The target, a NifU family protein from Bacillota: MIINEIENVLDKHVRPKLSQHYGDVRVISFEDGVVVISLMGQCKNCPSAQITVETIIESEIKKHIPEVSRVLLVNNVSDDLLDFAKKVLSKKLKG

The starting minibinder, 91 residues long: SMNLENLLLLFEVLKRVLEALGARPRFYLFDGGREISWSGIDVRRVEKYELRIVVEYGGRVKTMDVRVRDLKSEDDIRKAIVRLADVIASN

The predicted pose of the binder on its target:
């Protein structure tokens, strides 16, 4: 329920700004007033832009959703890292 | 900070992959033995934290602790994943 509200705020107030100059965002979790967001796309590897993006995201979310006390930005998860983790963990869980 | 970024990266990778494999991961943060909520993360202290990873799979429960200060690079994240896989596979 709160995640749907977070997604609505992202769609209306954040993604339009990001899609013009940066990538997209993914909501990973929301617990205890903390939303964890991953920055995706072209801007996920732009360190100089991360502070600006984090500030925009946190400001817009907290402005519209008082239940959110904090936003944590996760650096991008590469497909290579995910594939590595899948291979290593699946091998041990099945074996 | 870089340690916080790598902590969150490890958290996301493990959560997504383990859940997709049918495991039930749980994640806890500790500062000197005191549990810290995710909302209580202090960026100035985060490198002093330990991440406790608890994985339930097939009726078995395995636990591994990772010092956040040791998560300085993606190589460290990869090593933590390998170590967790070995812990899960242990008797």
């Amino acid at each position: 329920m709160i995640i749907n509200e977070i997604e609505n705020v992202l769609d209306k107030h954040v993604r339009p700004k990001l899609s013009q100059h940066y990538g997209d965002v993914r909501v990973i979790s929301f617990e205890d007033g903390v939303v964890v967001i991953s920055l995706m796309g072209q801007c996920k590897n732009c360190p100089s832009a991360q502070i600006t993006v984090e500030t925009i995201i946190e400001s817009e979310i907290k402005k519209h959703i008082p239940e959110v006390s904090r936003v944590l930005l996760v650096n991008n998860v590469s497909d290579d890292l995910l594939d590595f983790a899948k291979k290593v963990l699946s091998k041990k869980l099945k074996g | 900070s870089m340690n916080l970024e790598n902590l969150l990266l490890l958290f996301e990778v493990l959560k997504r992959v383990l859940e997709a494999l049918g495991a039930r991961p749980r994640f806890y943060l500790f500062d000197g033995g005191r549990e810290i909520s995710w909302s209580g993360i202090d960026v100035r202290r985060v490198e002093k934290y330990e991440l406790r990873i608890v994985v339930e799979y097939g009726g078995r429960v395995k636990t591994m602790d990772v010092r956040v200060r040791d998560l300085k690079s993606e190589d460290d994240i990869r090593k933590a994943i390998v170590r967790l896989a070995d812990v899960i596979a242990s008797n």

The site combines a largely hydrophobic helical surface on the target (Leu81, Phe84, Ala85, Val88, Leu89, Leu93) with strand residues including Ile28, Leu72 and Val74. The binder's first helix spans both regions, its second lies along the helical surface, and a loop makes backbone hydrogen bonds to target Arg70. All structures and binding effects here are computed, not measured. Each design is built on, and compared with, the best so far: the incumbent.

The first design combines Leu21Met, Ile41Asp and Arg78Val. In the binder, first-helix Leu21 touches target Leu89, Ser90 and Leu93, loop Ile41 bonds to target Arg70, and second-helix Arg78 rests on target Leu81 and Phe84. Predicted binding is reduced. Met21 adds target Lys86, but the loop trades its backbone bonds for an Asp41 salt bridge, and Val78 misses target Leu81. Either loss could matter.

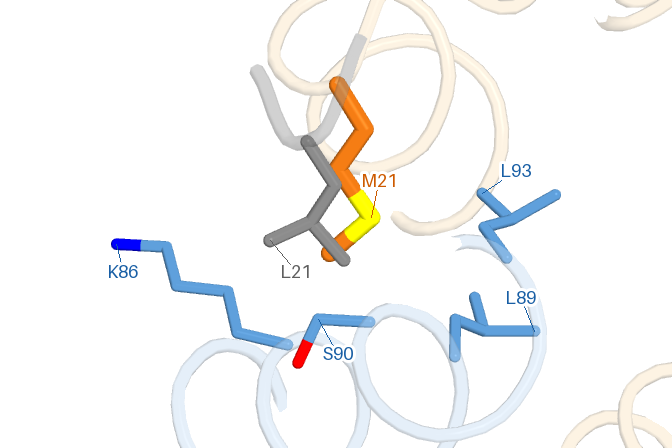
Leu21Met beside target Lys86, Leu89, Ser90 and Leu93, with the old side chain gray, the new one orange and target residues blue. Throughout, dashed lines are the polar contacts of just the one model drawn; the text follows the consensus of the predictions, so the two can differ.

Phe11Arg replaces a first-helix ring that only grazes target Ile28 and Ser29. It improves predicted binding and becomes the incumbent. Arginine also makes little contact, but a charged group may suit this fringe position better. Binder Arg16 also stops crowding the like-charged target Arg26.

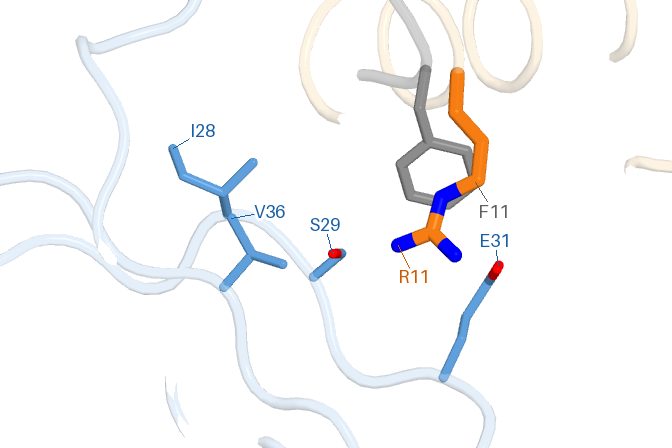
Phe11Arg near target Ile28, Ser29, Glu31 and Val36.

Next come Leu9His, at a first-helix contact with target Val74 and Val77, and Arg78Phe, over target Leu81 and Phe84. The pair reduces predicted binding. Both keep their partners and His9 adds target Asn75, so the cost may lie in setting a polar ring against valines, though Phe78 could contribute.

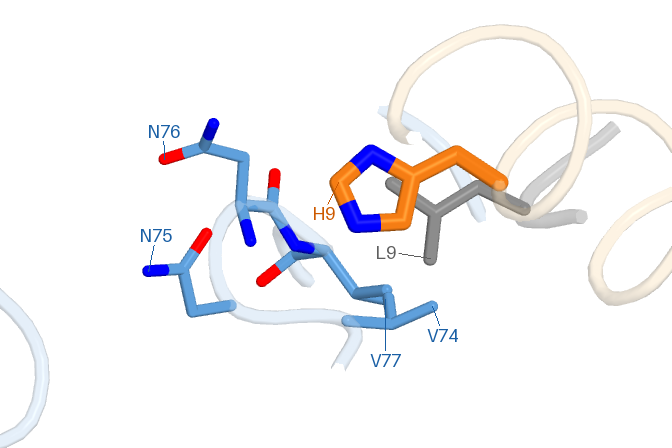
Leu9His with target Val74, Asn75, Asn76 and Val77.

Arg11Met changes a residue skimming target Ser29 and Val36, while Ala89Lys changes a second-helix contact with target Lys92. The result is reduced predicted binding. Met11 finds no lasting partner, and Lys89 puts a positive charge beside the target lysine, making repulsion a plausible cause.

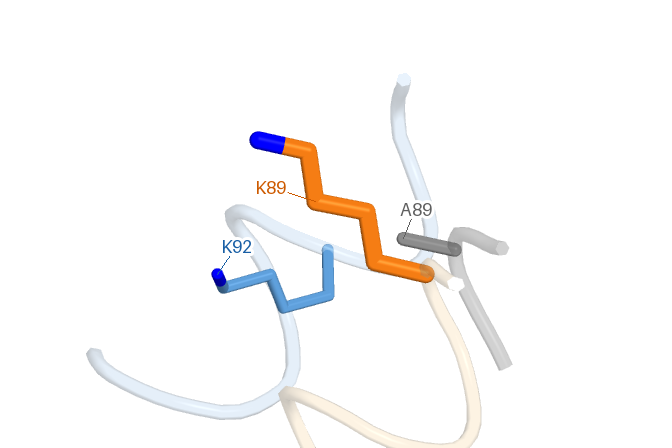
Ala89Lys next to target Lys92.

Glu5Thr alters the start of the first helix, where glutamate leans on target Val74. Predicted binding is essentially unchanged, and the incumbent stays. Threonine keeps that contact, which suggests the charge is dispensable.

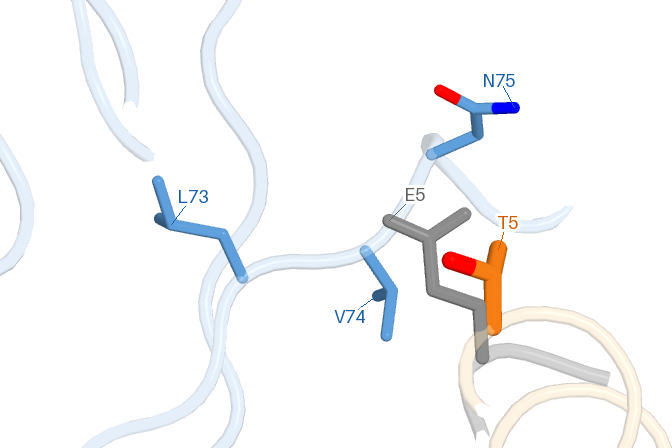
Glu5Thr with target Leu73, Val74 and Asn75.

Ser39Leu, Ile81Leu and Ala89Glu arrive together. Binder Ser39 bonds to target Arg70, second-helix Ile81 nestles among target Phe84, Ala85, Val88 and Leu89, and Ala89 meets target Lys92. Predicted binding drops. Leu39 keeps the backbone bond and adds packing, but the new leucine at 81 loses target Val88 and Leu89, perhaps through poorer shape matching. Glu89 pairs with target Lys92 while binder Asp86 lets go, so that salt bridge merely changes hands.

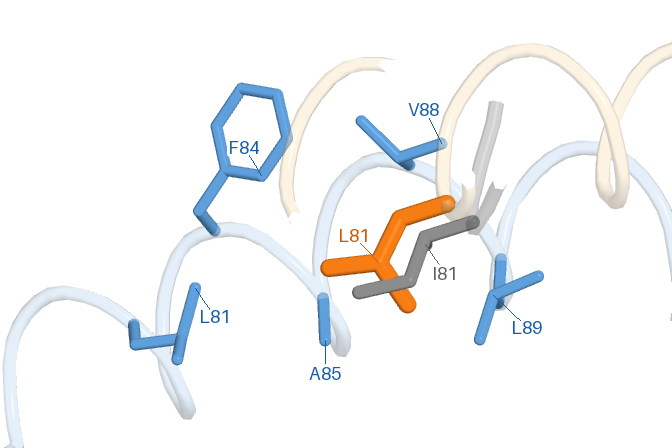
Ile81Leu among target Leu81, Phe84, Ala85, Val88 and Leu89.

Leu9His returns with Arg11Lys and Ala85Leu. Beforehand, Leu9 covers target Val74 and Val77, Arg11 is peripheral, and binder Ala85 faces target Val88 and Lys92. Predicted binding is greatly reduced. Yet His9 hydrogen-bonds to the target backbone, Lys11 pairs with target Glu31, and Leu85 reaches target Ala85 and Leu89. Several first-helix contacts vanish, so bulk at 85 may shift the binder, compounding the polarity at 9.

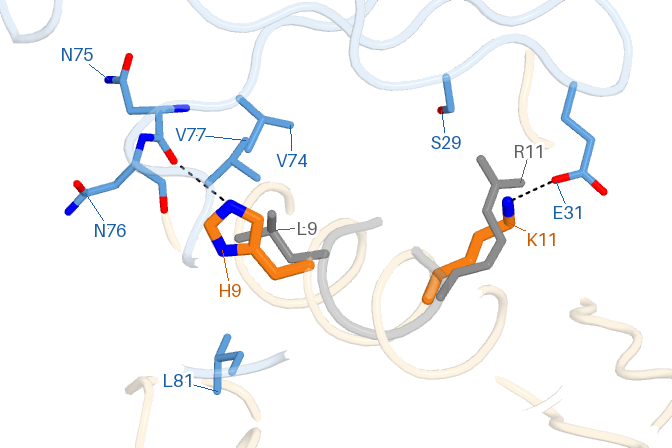
Leu9His and Arg11Lys near target Ser29, Glu31 and Val74 through Val77.

Another design carries Trp38His, Ile41Trp and Asp86Tyr, at residues that respectively touch target Asp32, bond to target Arg70 and form a salt bridge with target Lys92. This reduces predicted binding. His38 keeps its neighbor and Tyr86 retains only packing, while Trp41 disengages. The loop's backbone bonds to target Arg70 disappear, a likely contributor.

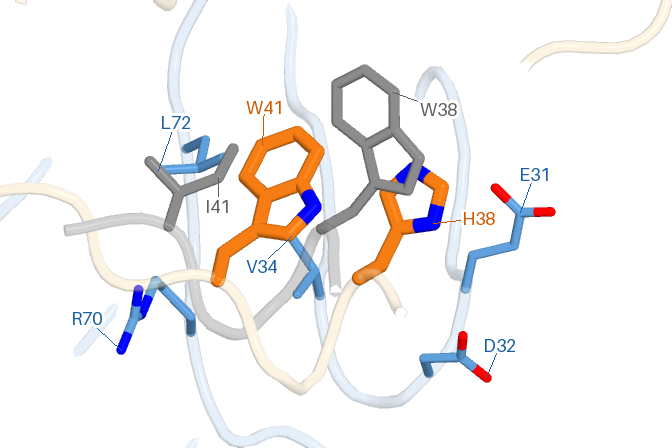
Trp38His and Ile41Trp with target Asp32, Val34, Arg70 and Leu72.

Arg11Leu, Glu12Leu and Leu21Phe all fall in the first helix, where Arg11 is marginal, Glu12 meets target Ile28, and Leu21 meets target Leu89, Ser90 and Leu93. Binding is predicted to weaken. Leu12 gains target Val77, but Phe21 loses target Leu89, and Leu11 has no stable partner. An exposed greasy side chain and a poorly fitting ring may outweigh the gain.

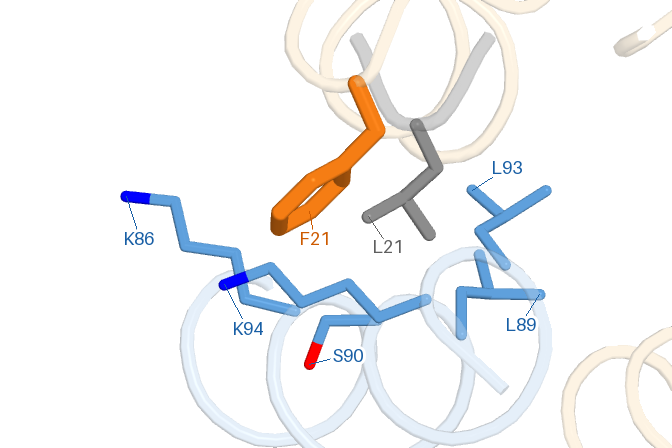
Leu21Phe beside target Leu89, Ser90 and Leu93.

Leu18Arg, Ser39Ala and Ile77Val change a first-helix contact with target Leu89, a loop bond to target Arg70 and a second-helix contact with target Leu81. Predicted binding is improved, and all three carry forward. Ala39 preserves the backbone bond, while binder Arg18 and Val77 make no sustained contact. The benefit may be indirect: binder Leu9 reaches target Leu81, Glu12 hydrogen-bonds to target Ser29, and Arg78 pairs with target Asp80. No single mutation can take the credit.

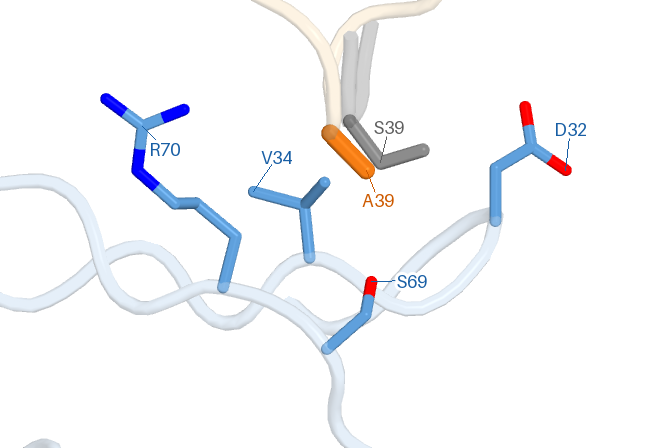
Ser39Ala near target Asp32, Val34, Ser69 and Arg70.

Trp38Lys removes a ring now brushing target Val34, Arg70 and Leu72, and Asp86Glu lengthens the partner of target Lys92. A large reduction in predicted binding follows. Neither new residue holds a contact, and binder Glu12 shifts from target Ile28 and Ser29 to target Val77, suggesting that the whole binder sits differently.

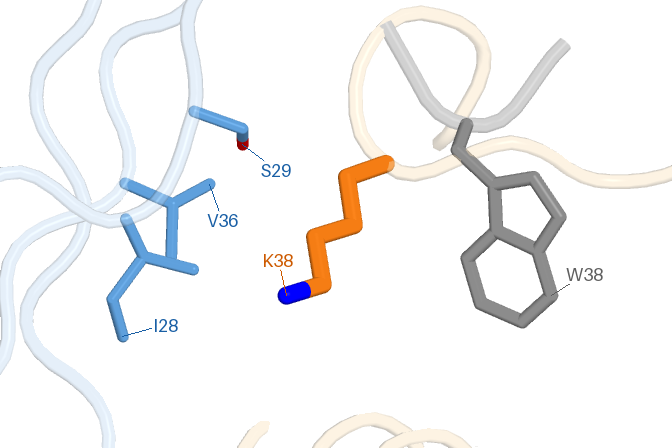
Trp38Lys with target Ile28, Ser29 and Val36, the old binder overlaid on the new pose.

Leu8Gln and Ile41Arg replace a first-helix leucine lying on target Leu72 and Val74 and a loop residue bonded to target Arg70. Predicted binding falls sharply. Gln8 loses target Val74. Arg41 hydrogen-bonds to target Ser69 but gives up the backbone bond and crowds target Arg70 with like charge. Both lost hydrophobic packing and repulsion probably count.

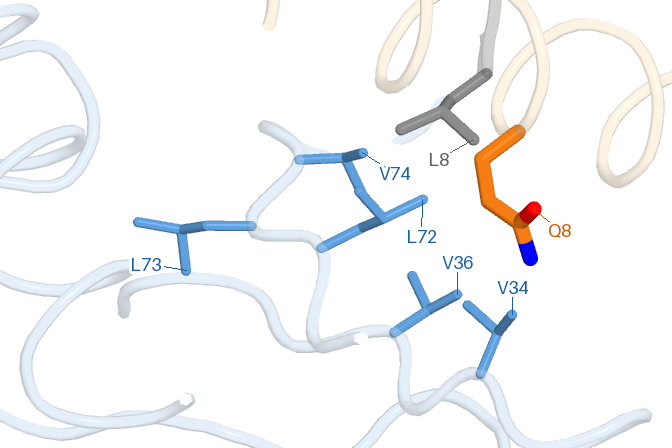
Leu8Gln among target Val34, Val36, Leu72 and Val74.

Asn6Leu and Glu74Pro sit early in the first and second helices, where Asn6 hardly reaches target Asn75 and Glu74 touches target Leu81. Predicted binding stays about level, so neither is kept. Both new residues lack steady contacts, implying that the old ones contribute little.

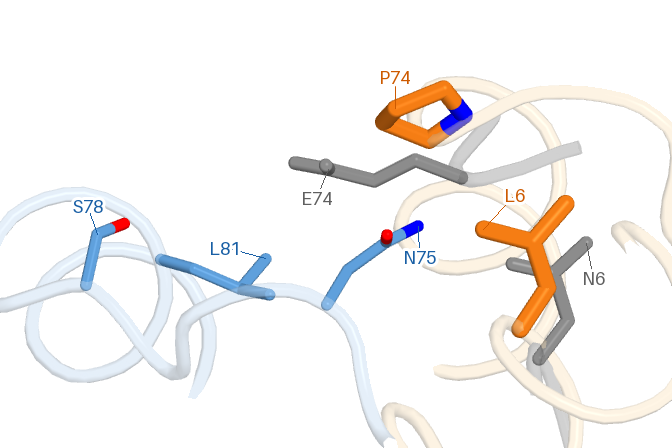
Glu74Pro and Asn6Leu with target Asn75, Ser78 and Leu81.

Leu9Asp, on its own, replaces the leucine against target Val74, Val77 and Leu81. Predicted binding is reduced. Aspartate hydrogen-bonds to target Asn75 but abandons the hydrophobic patch. As the histidine designs also suggest, polar contacts seem a poor exchange for leucine here.

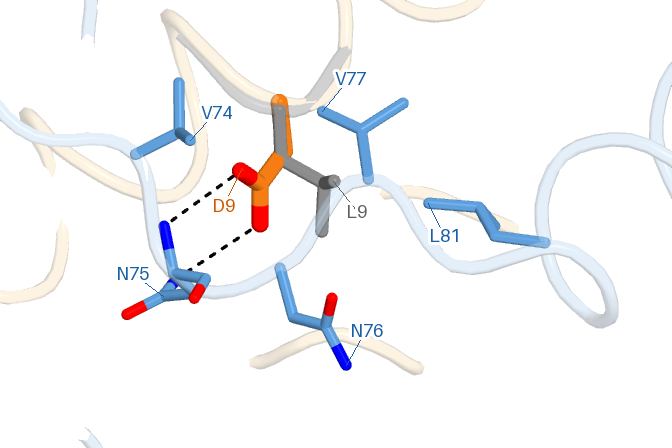
Leu9Asp beside target Val74, Asn75, Val77 and Leu81.

Asp86Lys reverses the charge of the residue paired with target Lys92. There is little change in predicted binding, and the incumbent stands. The new lysine scarcely meets its neighbor, so the salt bridge appears optional, and its loss alone is unlikely to explain the earlier Tyr86 and Glu86 results.

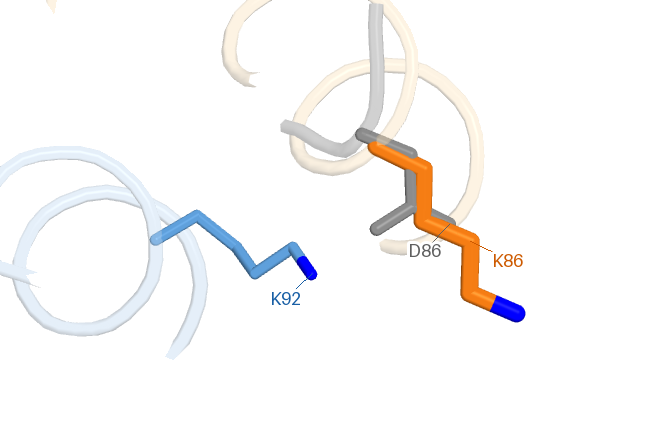
Asp86Lys next to target Lys92.

Val13Trp and Leu21Met alter first-helix residues that rest on target Leu81 and Leu82, and on target Leu89, respectively. Together they greatly reduce predicted binding. Trp13 adds target Val77 and Ser78, and Met21 adds target Leu93, but binder Arg16, Glu74 and Arg78 each lose a contact. The large ring may wedge the surfaces apart.

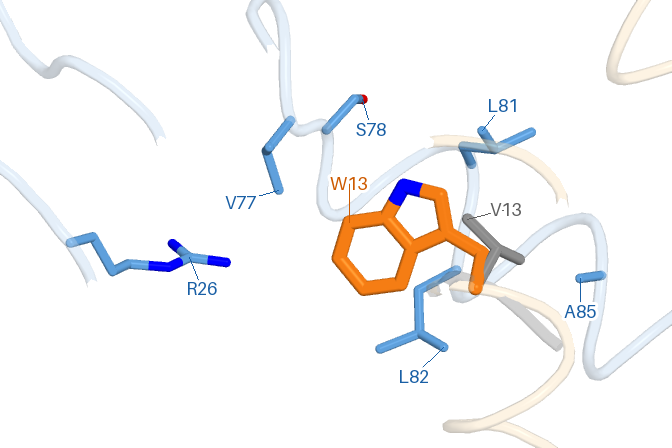
Val13Trp among target Val77, Ser78, Leu81 and Leu82.

Val13Phe changes only that valine on target Leu81 and Leu82. Predicted binding is again much reduced. The ring adds target Val77, while binder Arg78 loses its salt bridge to target Asp80. This position apparently has too little room for an aromatic side chain.

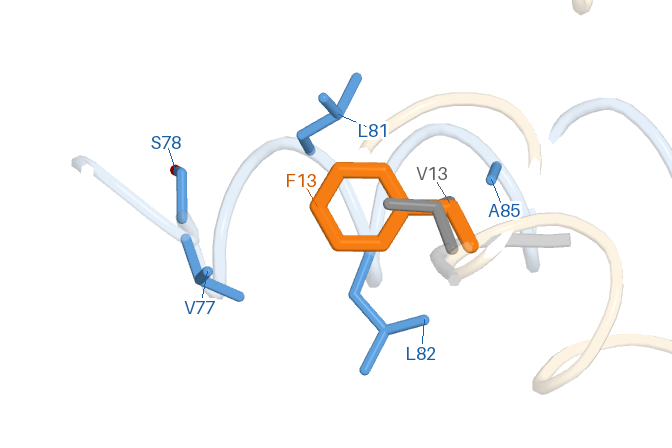
Val13Phe among target Val77, Leu81, Leu82 and Ala85.

Glu5Asn and Glu12Ile replace one glutamate hovering near target Val74 and Asn75 and another that touches target Ile28 and hydrogen-bonds to target Ser29. Predicted binding improves, giving a new incumbent. Asn5 settles against target Val74 and Asn75, bonding to the latter's backbone. Ile12 keeps target Ile28, and binder Lys15 meets target Glu31. A short amide by the backbone and a hydrocarbon by isoleucine are both plausible matches, though their effects cannot be separated.

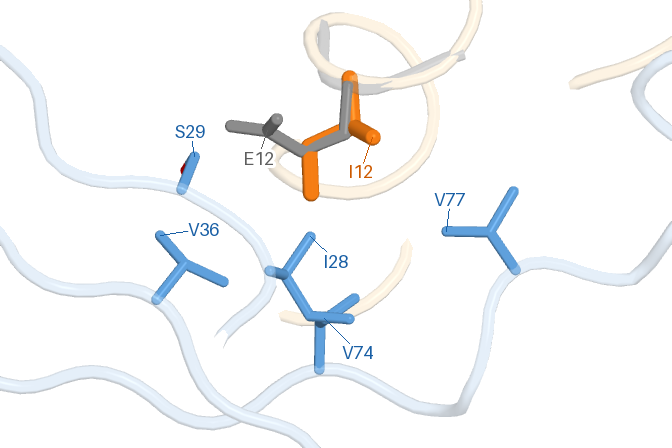
Glu12Ile with target Ile28, Ser29, Val36, Val74 and Val77.

That design is the best overall. It carries Glu5Asn, Phe11Arg, Glu12Ile, Leu18Arg, Ser39Ala and Ile77Val, and its predicted binding is greatly improved over the start, with a confidently modelled interface.

Its sequence: SMNLNNLLLLRIVLKRVREALGARPRFYLFDGGREISWAGIDVRRVEKYELRIVVEYGGRVKTMDVRVRDLKSEDDVRKAIVRLADVIASN

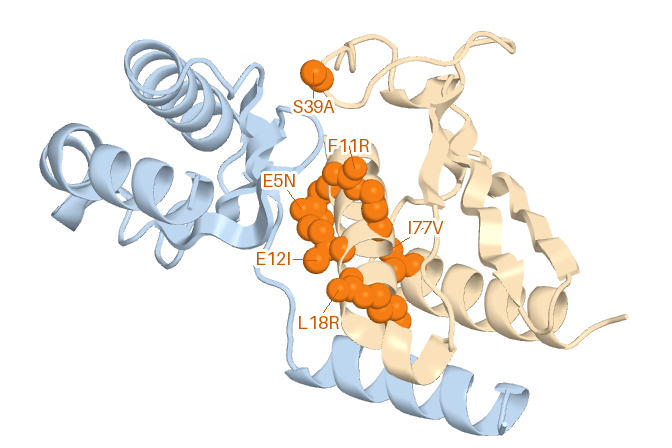
The final complex, with the target pale blue, the binder pale orange and side chains that differ from the start as orange spheres.

For this target, the predictions favor an interface built on modest aliphatic side chains: binder Leu8 on target Leu72, Leu9 on target Val77 and Leu81, and Val13 on target Leu81 and Leu82. They also support keeping binder Leu21, Ile81 and Ala85, Arg78 across target Leu81 and Phe84, and the backbone bonds from positions 39 and 41 to target Arg70. Of these, only positions 9 and 13 are tested alone. Around the edges, they favor arginine at 11 and the pairing of Asn5 with Ile12, while the salt bridge at 86 seems expendable.

They argue against aromatics at 13 and polar residues at 9 and, less directly, against a polar residue at 8, extra bulk at 85, or positive charges at 41 and 89, close to target Arg70 and Lys92.